# Tuning a Nanobody Against a Helical Repeat Protein, Round by Round

A lone arginine stands among leucines on two helices of this target, with serines, threonines and a proline in the loop nearby. A binder here has to satisfy a greasy surface and a few polar features together. The target is a tetratricopeptide repeat protein from Alphaproteobacteria, possibly one domain of it; such repeats are helical and often mediate contacts between proteins.

Structures and binding effects alike are computed, the latter from a model's judgment of the interface, and nothing here is measured.

Target sequence: MAGRKKLDLKREHRKSTRQLAVLNRDLAAKMILLASQTGDTSPLIQAVDALQKADELFSTESTPRELVEIRQALAETLHMLGKTQDDVEALEKSIESYRSAITLASLLGDDKMRNDLKKNYAKARDLLAKKSPNVSVLGAA

Starting nanobody (VHH): DVQLQESGGGLVQAGGSLRLSCAASGSILDFLIVGWWRQAPGKEREFVARILNDGDIKLADSVKGRFTISIDSAENTLALQMNRLKPEDTAVYYCFAFRGGAYWGQGTQVTVSS

Modelled complex:
Amino acid sequence: MAGRKKLDLKREHRKSTRQLAVLNRDLAAKMILLASQTGDTSPLIQAVDALQKADELFSTESTPRELVEIRQALAETLHMLGKTQDDVEALEKSIESYRSAITLASLLGDDKMRNDLKKNYAKARDLLAKKSPNVSVLGAA
Amino acid sequence: DVQLQESGGGLVQAGGSLRLSCAASGSILDFLIVGWWRQAPGKEREFVARILNDGDIKLADSVKGRFTISIDSAENTLALQMNRLKPEDTAVYYCFAFRGGAYWGQGTQVTVSS
Repeated sequence: MAGRKKLDLKREHRKSTRQLAVLNRDLAAKMILLASQTGDTSPLIQAVDALQKADELFSTESTPRELVEIRQALAETLHMLGKTQDDVEALEKSIESYRSAITLASLLGDDKMRNDLKKNYAKARDLLAKKSPNVSVLGAA
Repeated sequence: DVQLQESGGGLVQAGGSLRLSCAASGSILDFLIVGWWRQAPGKEREFVARILNDGDIKLADSVKGRFTISIDSAENTLALQMNRLKPEDTAVYYCFAFRGGAYWGQGTQVTVSS
């Protein structure tokens, strides 16, 4: 009784965790779409929050490809938020999320995905350098 | 937390074979990705092979047809069978596993003499 019931509860917890992660991913997609349609960047703040929650929940209950997609979406959303609001902290977080996504794409052995992410990472890094010329954030020199 | 330990490296003549093993402190089947990377002196780490939790296998183009990756669930080990070795396969080989974060072994040296 105890062993079987414990296993059933563990399986239901994992299912609930995944469902919550999917809901947060889908919420972020809606907030990104809303920002795009209205030109208002305030929904991007909600998108970042939802993507961070999805990333935490997916880190143990996802496919690896889903996790790359979340980290890529997080990086892209932070890049846009940093660009539109001159937010250096958002750009720094974008770079961190790109690095994380690149690492995971590398573990997957997906060279196309890794290379595409590196291009976008470079754009975010270049933008940060333009907005903070006195701050050394350009990786190892 | 997760401990990975490689074994089976060494010196081998070109054309020879080696089998690498990676022991994990937890169940190897609980990871989303398990695999092998290698790093030659002065070069960046290079993807070799990985297995996903759904059983999907990928090998780098440079090792396809020569290397085979597998899991021995009874021994709780990840293996890399390396056949028809070439001098360019000389590297430190690292076992890796991913669940929540990436975990790496200490590495095992493989040296292929011409």

Numbering runs sequentially along each chain, not by an antibody scheme. The arginine is R71, and its leucine neighbors are L67, L104 and L107. L108 and G109 follow, and S59 to P64 form the other edge.

In the starting design, binder F96, F98 and W104 lie against L107, with F98 also reaching L67 and L104. I33 covers P64 and L108. R50 and K58 hydrogen-bond to the backbone of L108 and G109. Each round edits the reference, the best design so far, and an edit is kept only if predicted binding improves.

## Round 1: A102G

The A102G change hurts binding, by prediction, and the reference stays. A102, in CDR3, makes only a slight contact with target L107, and glycine makes none that lasts. Binder F47 also loses its contact with L108, while N53 gains a hydrogen bond to the backbone of S62. Losing even a small nonpolar side chain beside a leucine may matter.

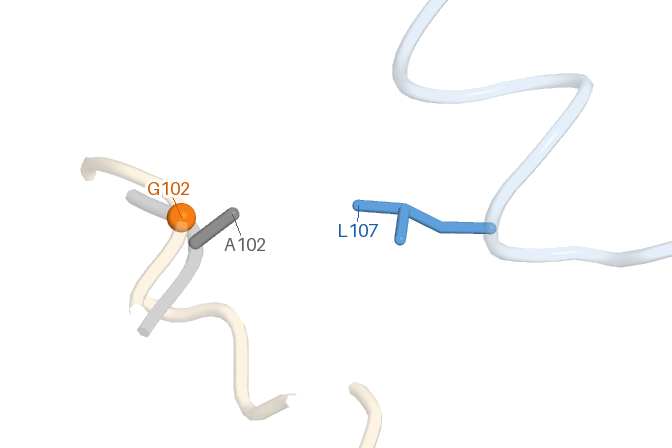
A102G beside target L107, with the old side chain in gray, the new one in orange and the target's residues in blue. In every panel, a dashed line is a polar contact in that particular model; the text goes by what most predictions agree on, which may be fewer bonds.

## Round 2: R50I

We try R50I; binding to the target drops sharply, per the model, so the reference is unchanged. R50, in CDR2, hydrogen-bonds to the backbone of L108 and rests against that residue, despite sitting near the like-charged R65. The model cannot place I50 with confidence. Isoleucine's side chain cannot hydrogen-bond, which probably contributes.

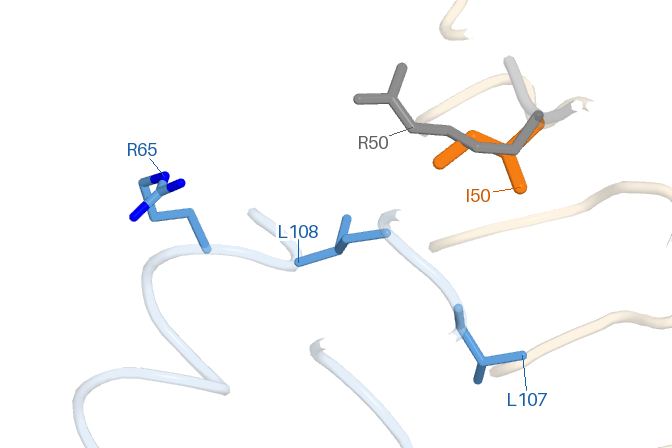
R50I near target residues R65, L107 and L108.

## Round 3: L52R + D56E

L52R + D56E and its predicted consequence for complex formation with the target: a large loss. The reference stays. Both residues are in CDR2. L52 grazes P64 and L108, and D56 has no lasting contact; neither replacement is placed with confidence. A new positive charge in the neighborhood of R65 may be unwelcome, but the pair was tested together, so the blame cannot be assigned.

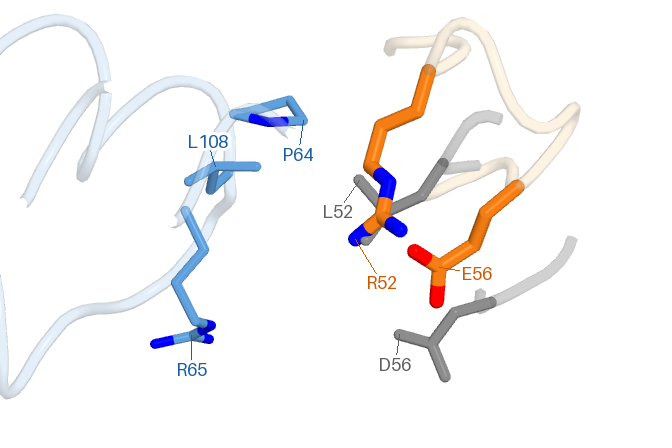
L52R and D56E near target residues P64, R65 and L108.

## Round 4: D56Y

Binding is assessed for the D56Y variant, which is predicted to bind about as strongly as the reference. With no gain, the edit is not carried forward. This CDR2 position has no lasting target contact as aspartate or as tyrosine, which likely explains why a large change in size and charge matters so little.

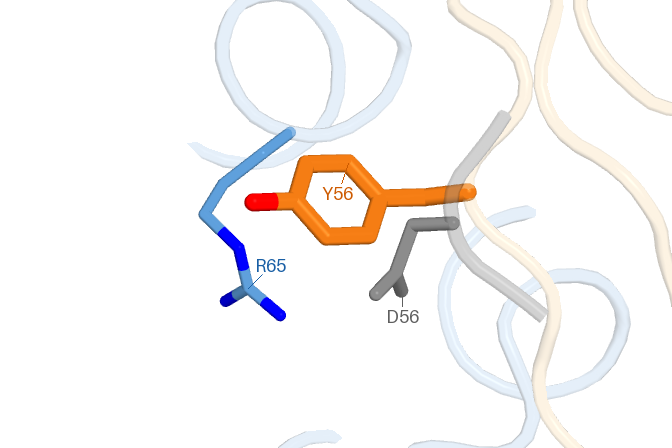
D56Y, with target R65 drawn nearby.

## Round 5: K58L + R99G

Per the model, K58L + R99G probably lowers affinity for the target, and by a large margin. The reference holds. K58, in CDR2, hydrogen-bonds to the backbone of G109 and lies against it, while R99, in CDR3, only brushes T60. Neither new residue is confidently placed. Leucine's side chain cannot replace lysine's hydrogen bond, a plausible part of the loss, though the two edits are not separated.

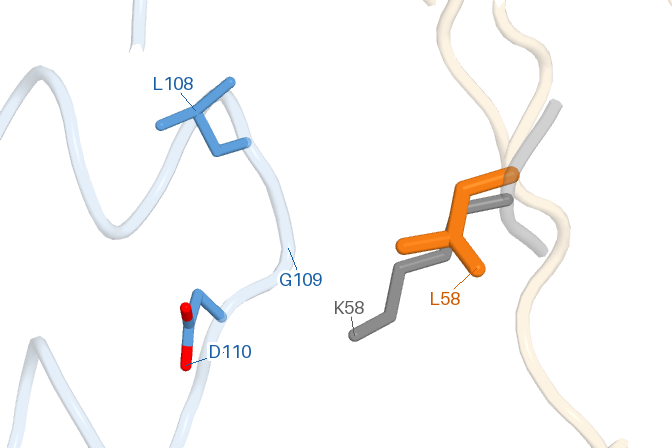
K58L near target residues L108, G109 and D110.

## Round 6: G100R

It seems that G100R, placed in the reference, is favorable to predicted binding; it becomes the new reference. G100, in CDR3, has only faint contact with S59 and R71. Arginine forms a salt bridge with the target's D55, hydrogen-bonds to the backbone of D55 and E56, and lies along E56. Its own backbone also hydrogen-bonds to R71. Positive charge meeting an acidic pair is the likely benefit.

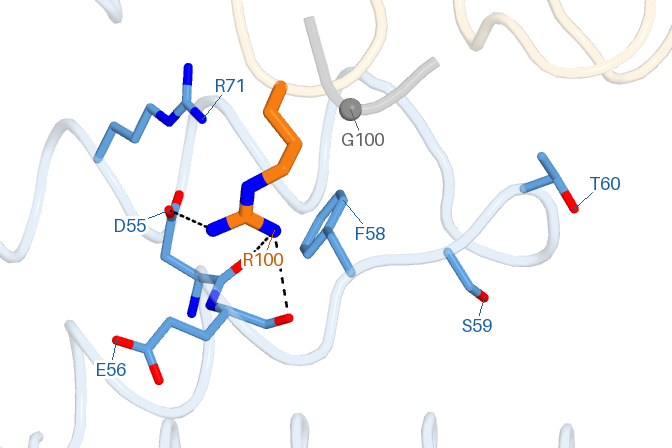
G100R among target residues D55, E56, F58, S59, T60 and R71.

## Round 7: L52T + F96Y

The L52T + F96Y change helps binding, according to the model, and both edits carry forward. In CDR2, L52 leans on L108, whereas T52 leans on P64. In CDR3, Y96 keeps F96's contact with L107 and adds a hydrogen bond to its backbone. Binder D54 now touches T63, while the backbone bond from R100 to R71 disappears. Tyrosine's added hydroxyl may help, but the pair shares the credit.

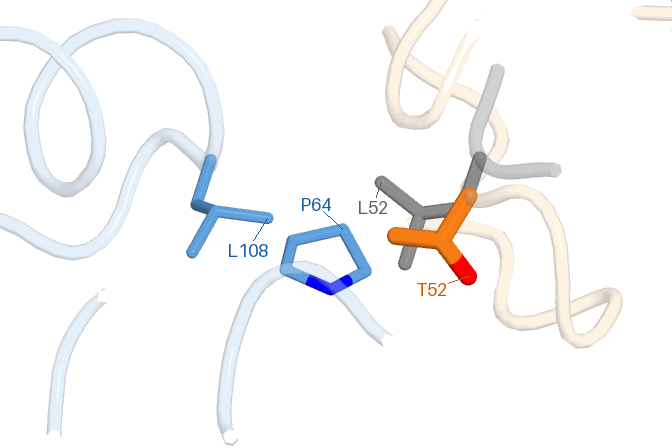
L52T near target residues P64 and L108.

## Round 8: D54E

With D54E in place, binding to the target holds steady, per the model, and the reference stays. D54, in CDR2, rests against T63, and glutamate does the same. The two side chains carry the same charge and differ little in length, so a similar result is unsurprising.

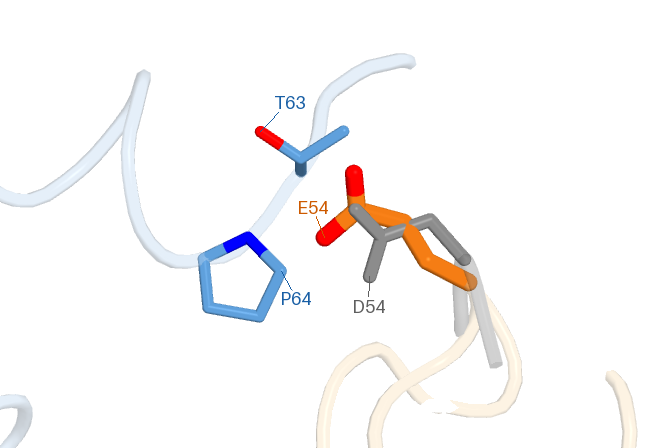
D54E near target residues T63 and P64.

## Round 9: N53Y

N53Y and its predicted consequence for complex formation with the target: a loss. The reference is retained. N53, in CDR2, hydrogen-bonds to the backbone of S62. Tyrosine gives that up for glancing contacts with R14 and S62. The larger aromatic side chain probably does not suit a place where a compact polar one makes the bond.

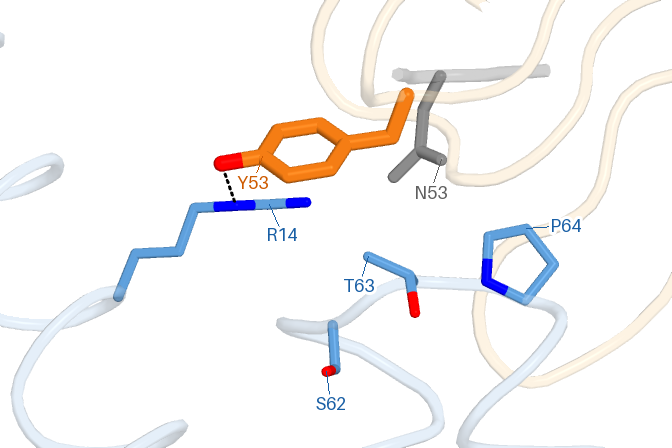
N53Y near target residues R14, S62, T63 and P64.

## Round 10: R50N

Binding is assessed for the R50N variant, and it is predicted to bind far less strongly than the reference, which stays. Asparagine still hydrogen-bonds to the backbone of L108, and to that of L107 too, but it no longer rests against L108. Binder F47 loses L108, and K58 loses its bond to G109. The shorter side chain probably gives up contact that polarity alone does not replace.

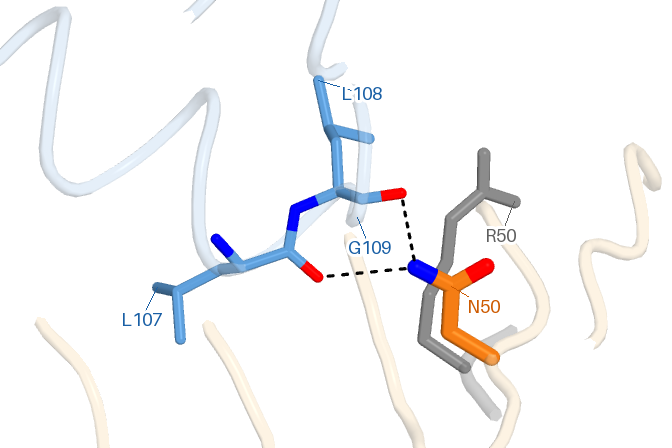
R50N near target residues L107, L108 and G109.

## Round 11: F98Y

Per the model, F98Y probably boosts affinity for the target, and the edit joins the reference. F98, in CDR3, lies against L67, L104 and L107. Tyrosine keeps the last two, gives up L67 and hydrogen-bonds to R71. An aromatic ring with a polar hydroxyl plausibly suits leucines that surround an arginine.

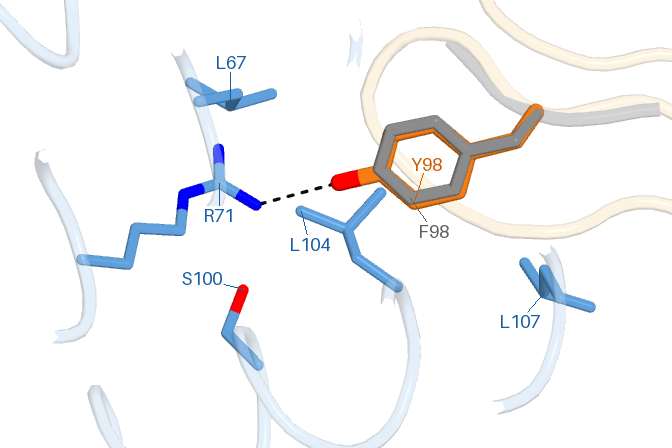
F98Y among target residues L67, R71, S100, L104 and L107.

## Round 12: D54N + Y98L

It seems that D54N + Y98L, placed in the reference, is strongly unfavorable to predicted binding. The reference remains. N54 still touches T63, and L98 still covers L104 and L107, but the hydrogen bond to R71 is gone. Binder R50 and R100 now sit near the like-charged R65 and R71. Losing the R71 bond may contribute, yet this pairing cannot show how much each edit costs.

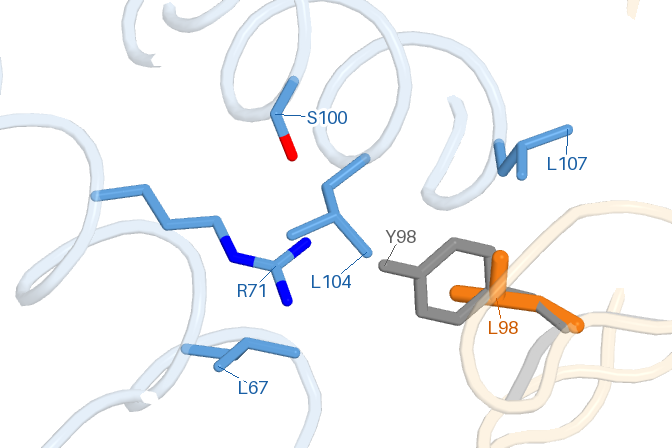
Y98L among target residues L67, R71, S100, L104 and L107.

## Round 13: R50N

The R50N change, retried now that the reference carries Y98, again hurts predicted binding, though less severely than before. The reference stays. Asparagine once more bonds to the backbone of L107 and L108 without resting against L108. Here F47 and K58 keep their contacts, which may be why the loss is smaller.

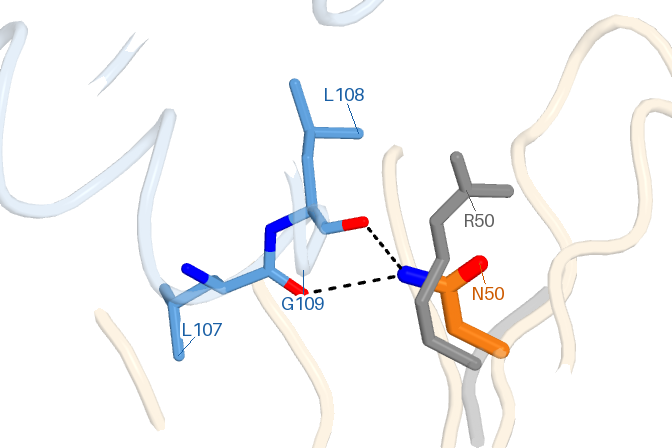
R50N near target residues L107, L108 and G109, in the updated reference.

## Round 14: L32Y

We try L32Y; binding to the target drops, per the model, and the reference is kept. L32, in CDR1, lightly meets S59, S62, P64 and L67. Tyrosine appears busier, with hydrogen bonds to the backbone of S59 and T60 and contact with S59, T60, S62 and L67. These contacts do not explain the loss.

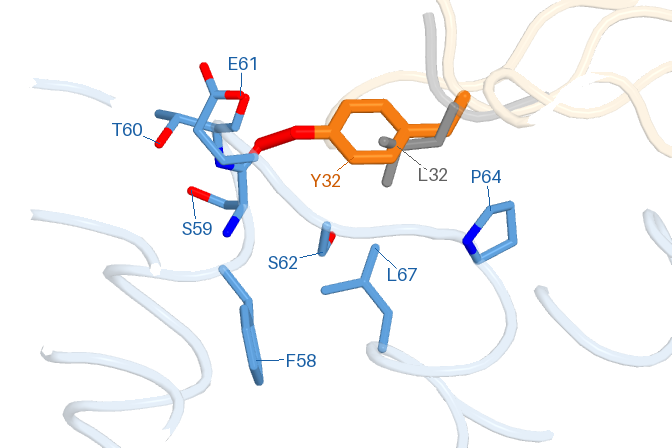
L32Y among target residues F58, S59, T60, E61, S62, P64 and L67.

## Round 15: Y98L

Y98L alone, and its predicted consequence for complex formation with the target: a loss. The reference stands. Leucine keeps the contacts with L104 and L107 but cannot hydrogen-bond to R71, which is the likely cost. The drop is smaller than when D54N came along, so D54N may add harm of its own.

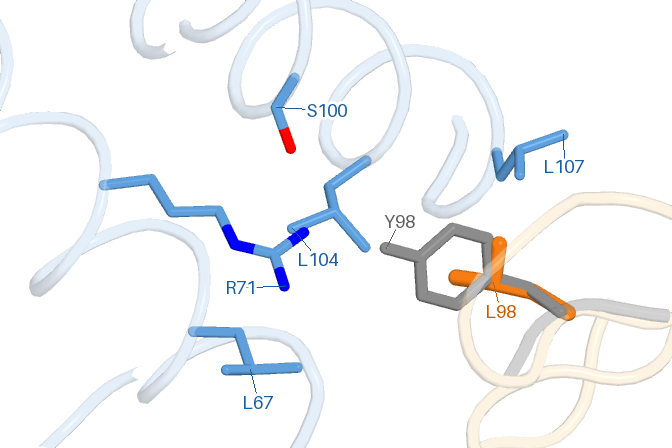
Y98L, as a single edit, among target residues L67, R71, S100, L104 and L107.

## Round 16: L32D

Binding is assessed for the L32D variant, which is predicted to bind far less strongly than the reference, so nothing changes. Aspartate retains only a faint contact with P64, and binder R50 ends up near the like-charged R65. A small charged side chain is probably a poor substitute for a nonpolar one beside P64 and L67.

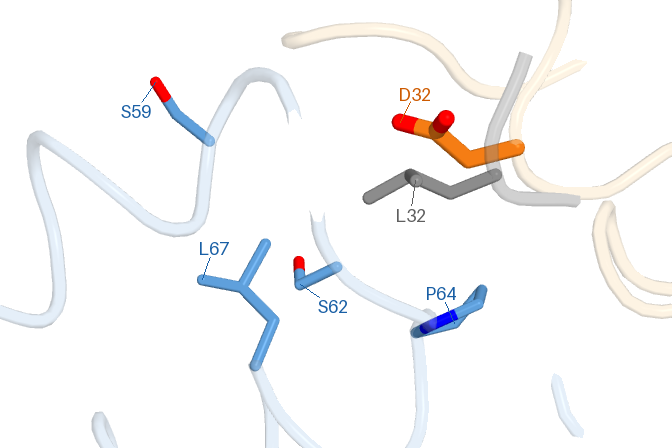
L32D near target residues S59, S62, P64 and L67.

## Round 17: R50E

Per the model, R50E probably lowers affinity for the target, and by a wide margin. The reference stays. Arginine's hydrogen bond to the L108 backbone and its contact with that residue give way to a glutamate the model cannot place confidently. Reversing the charge evidently does not help in this prediction, even with R65 in the area.

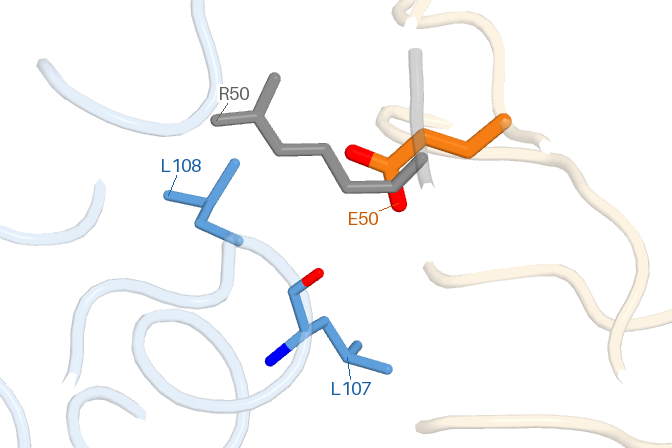
R50E near target residues L107 and L108.

## Round 18: L32Y + N53D

It seems that L32Y + N53D, placed in the reference, is strongly unfavorable to predicted binding, and the reference stays. Y32 bonds to the backbone of T60 and E61 and touches S62 and P64; D53 bonds to S62. Meanwhile F47, T52 and D54 lose their contacts with L108, P64 and T63. Those losses fit the result, but the two edits' shares remain unclear.

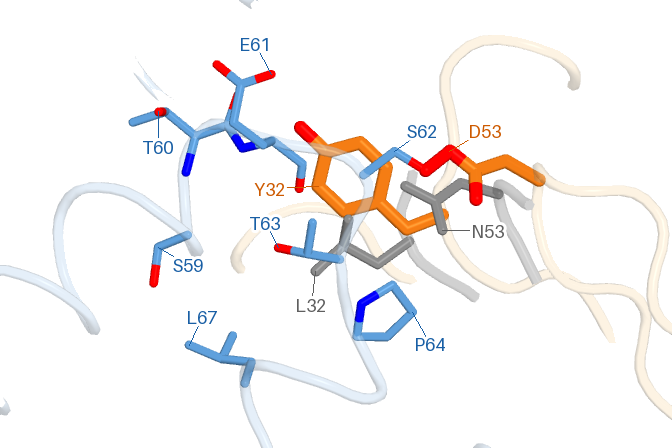
L32Y and N53D among target residues S59, T60, E61, S62, T63, P64 and L67.

## The Design That Emerges

The best design is the reference set in round 11, carrying L52T, F96Y, F98Y and G100R. Its predicted binding is far better than the starting design's.

Final sequence: DVQLQESGGGLVQAGGSLRLSCAASGSILDFLIVGWWRQAPGKEREFVARITNDGDIKLADSVKGRFTISIDSAENTLALQMNRLKPEDTAVYYCYAYRRGAYWGQGTQVTVSS

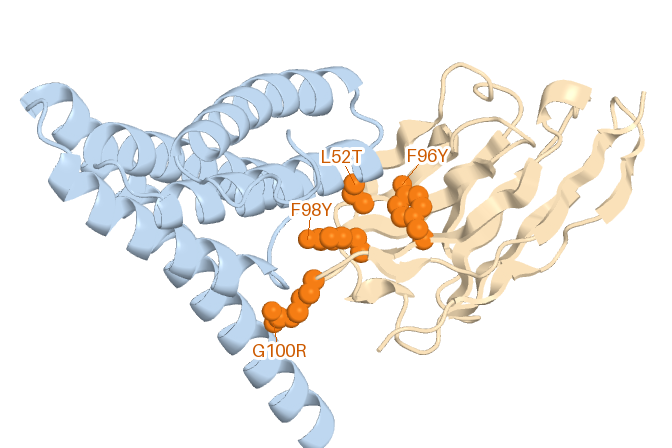
The whole final complex, with the target in pale blue, the binder in pale orange and the side chains that differ from the start as orange spheres.

## What This Target Wants From a Binder

The predictions favor an aromatic, hydroxyl-bearing side chain at binder position 98, to cover L104 and L107 while bonding to R71. Phenylalanine and leucine both do worse there. Tyrosine at 96 and threonine at 52 are favored as a pair, though neither is proven alone.

Position 50 wants arginine, which both bonds to the L108 backbone and rests against L108; isoleucine, asparagine and glutamate all lose. K58 appears worth keeping for its bond to G109, although it was only changed alongside R99. Arginine is favored over glycine at 100, near D55 and E56, but its contacts shift: in the final model it bonds to S59 instead.

At 53, asparagine is favored over tyrosine, and aspartate is doubtful. Position 54 accepts aspartate or glutamate, with asparagine suspect, and position 56 tolerates tyrosine. Leucine is favored at 32, where aspartate does worst, and alanine beats glycine at 102.

The broad advice is to cover the leucines, pair that cover with hydrogen bonds to R71 and the L107 to G109 backbone, and avoid trading away either. A new contact is no guarantee: L32Y gains several and is still predicted to bind less well.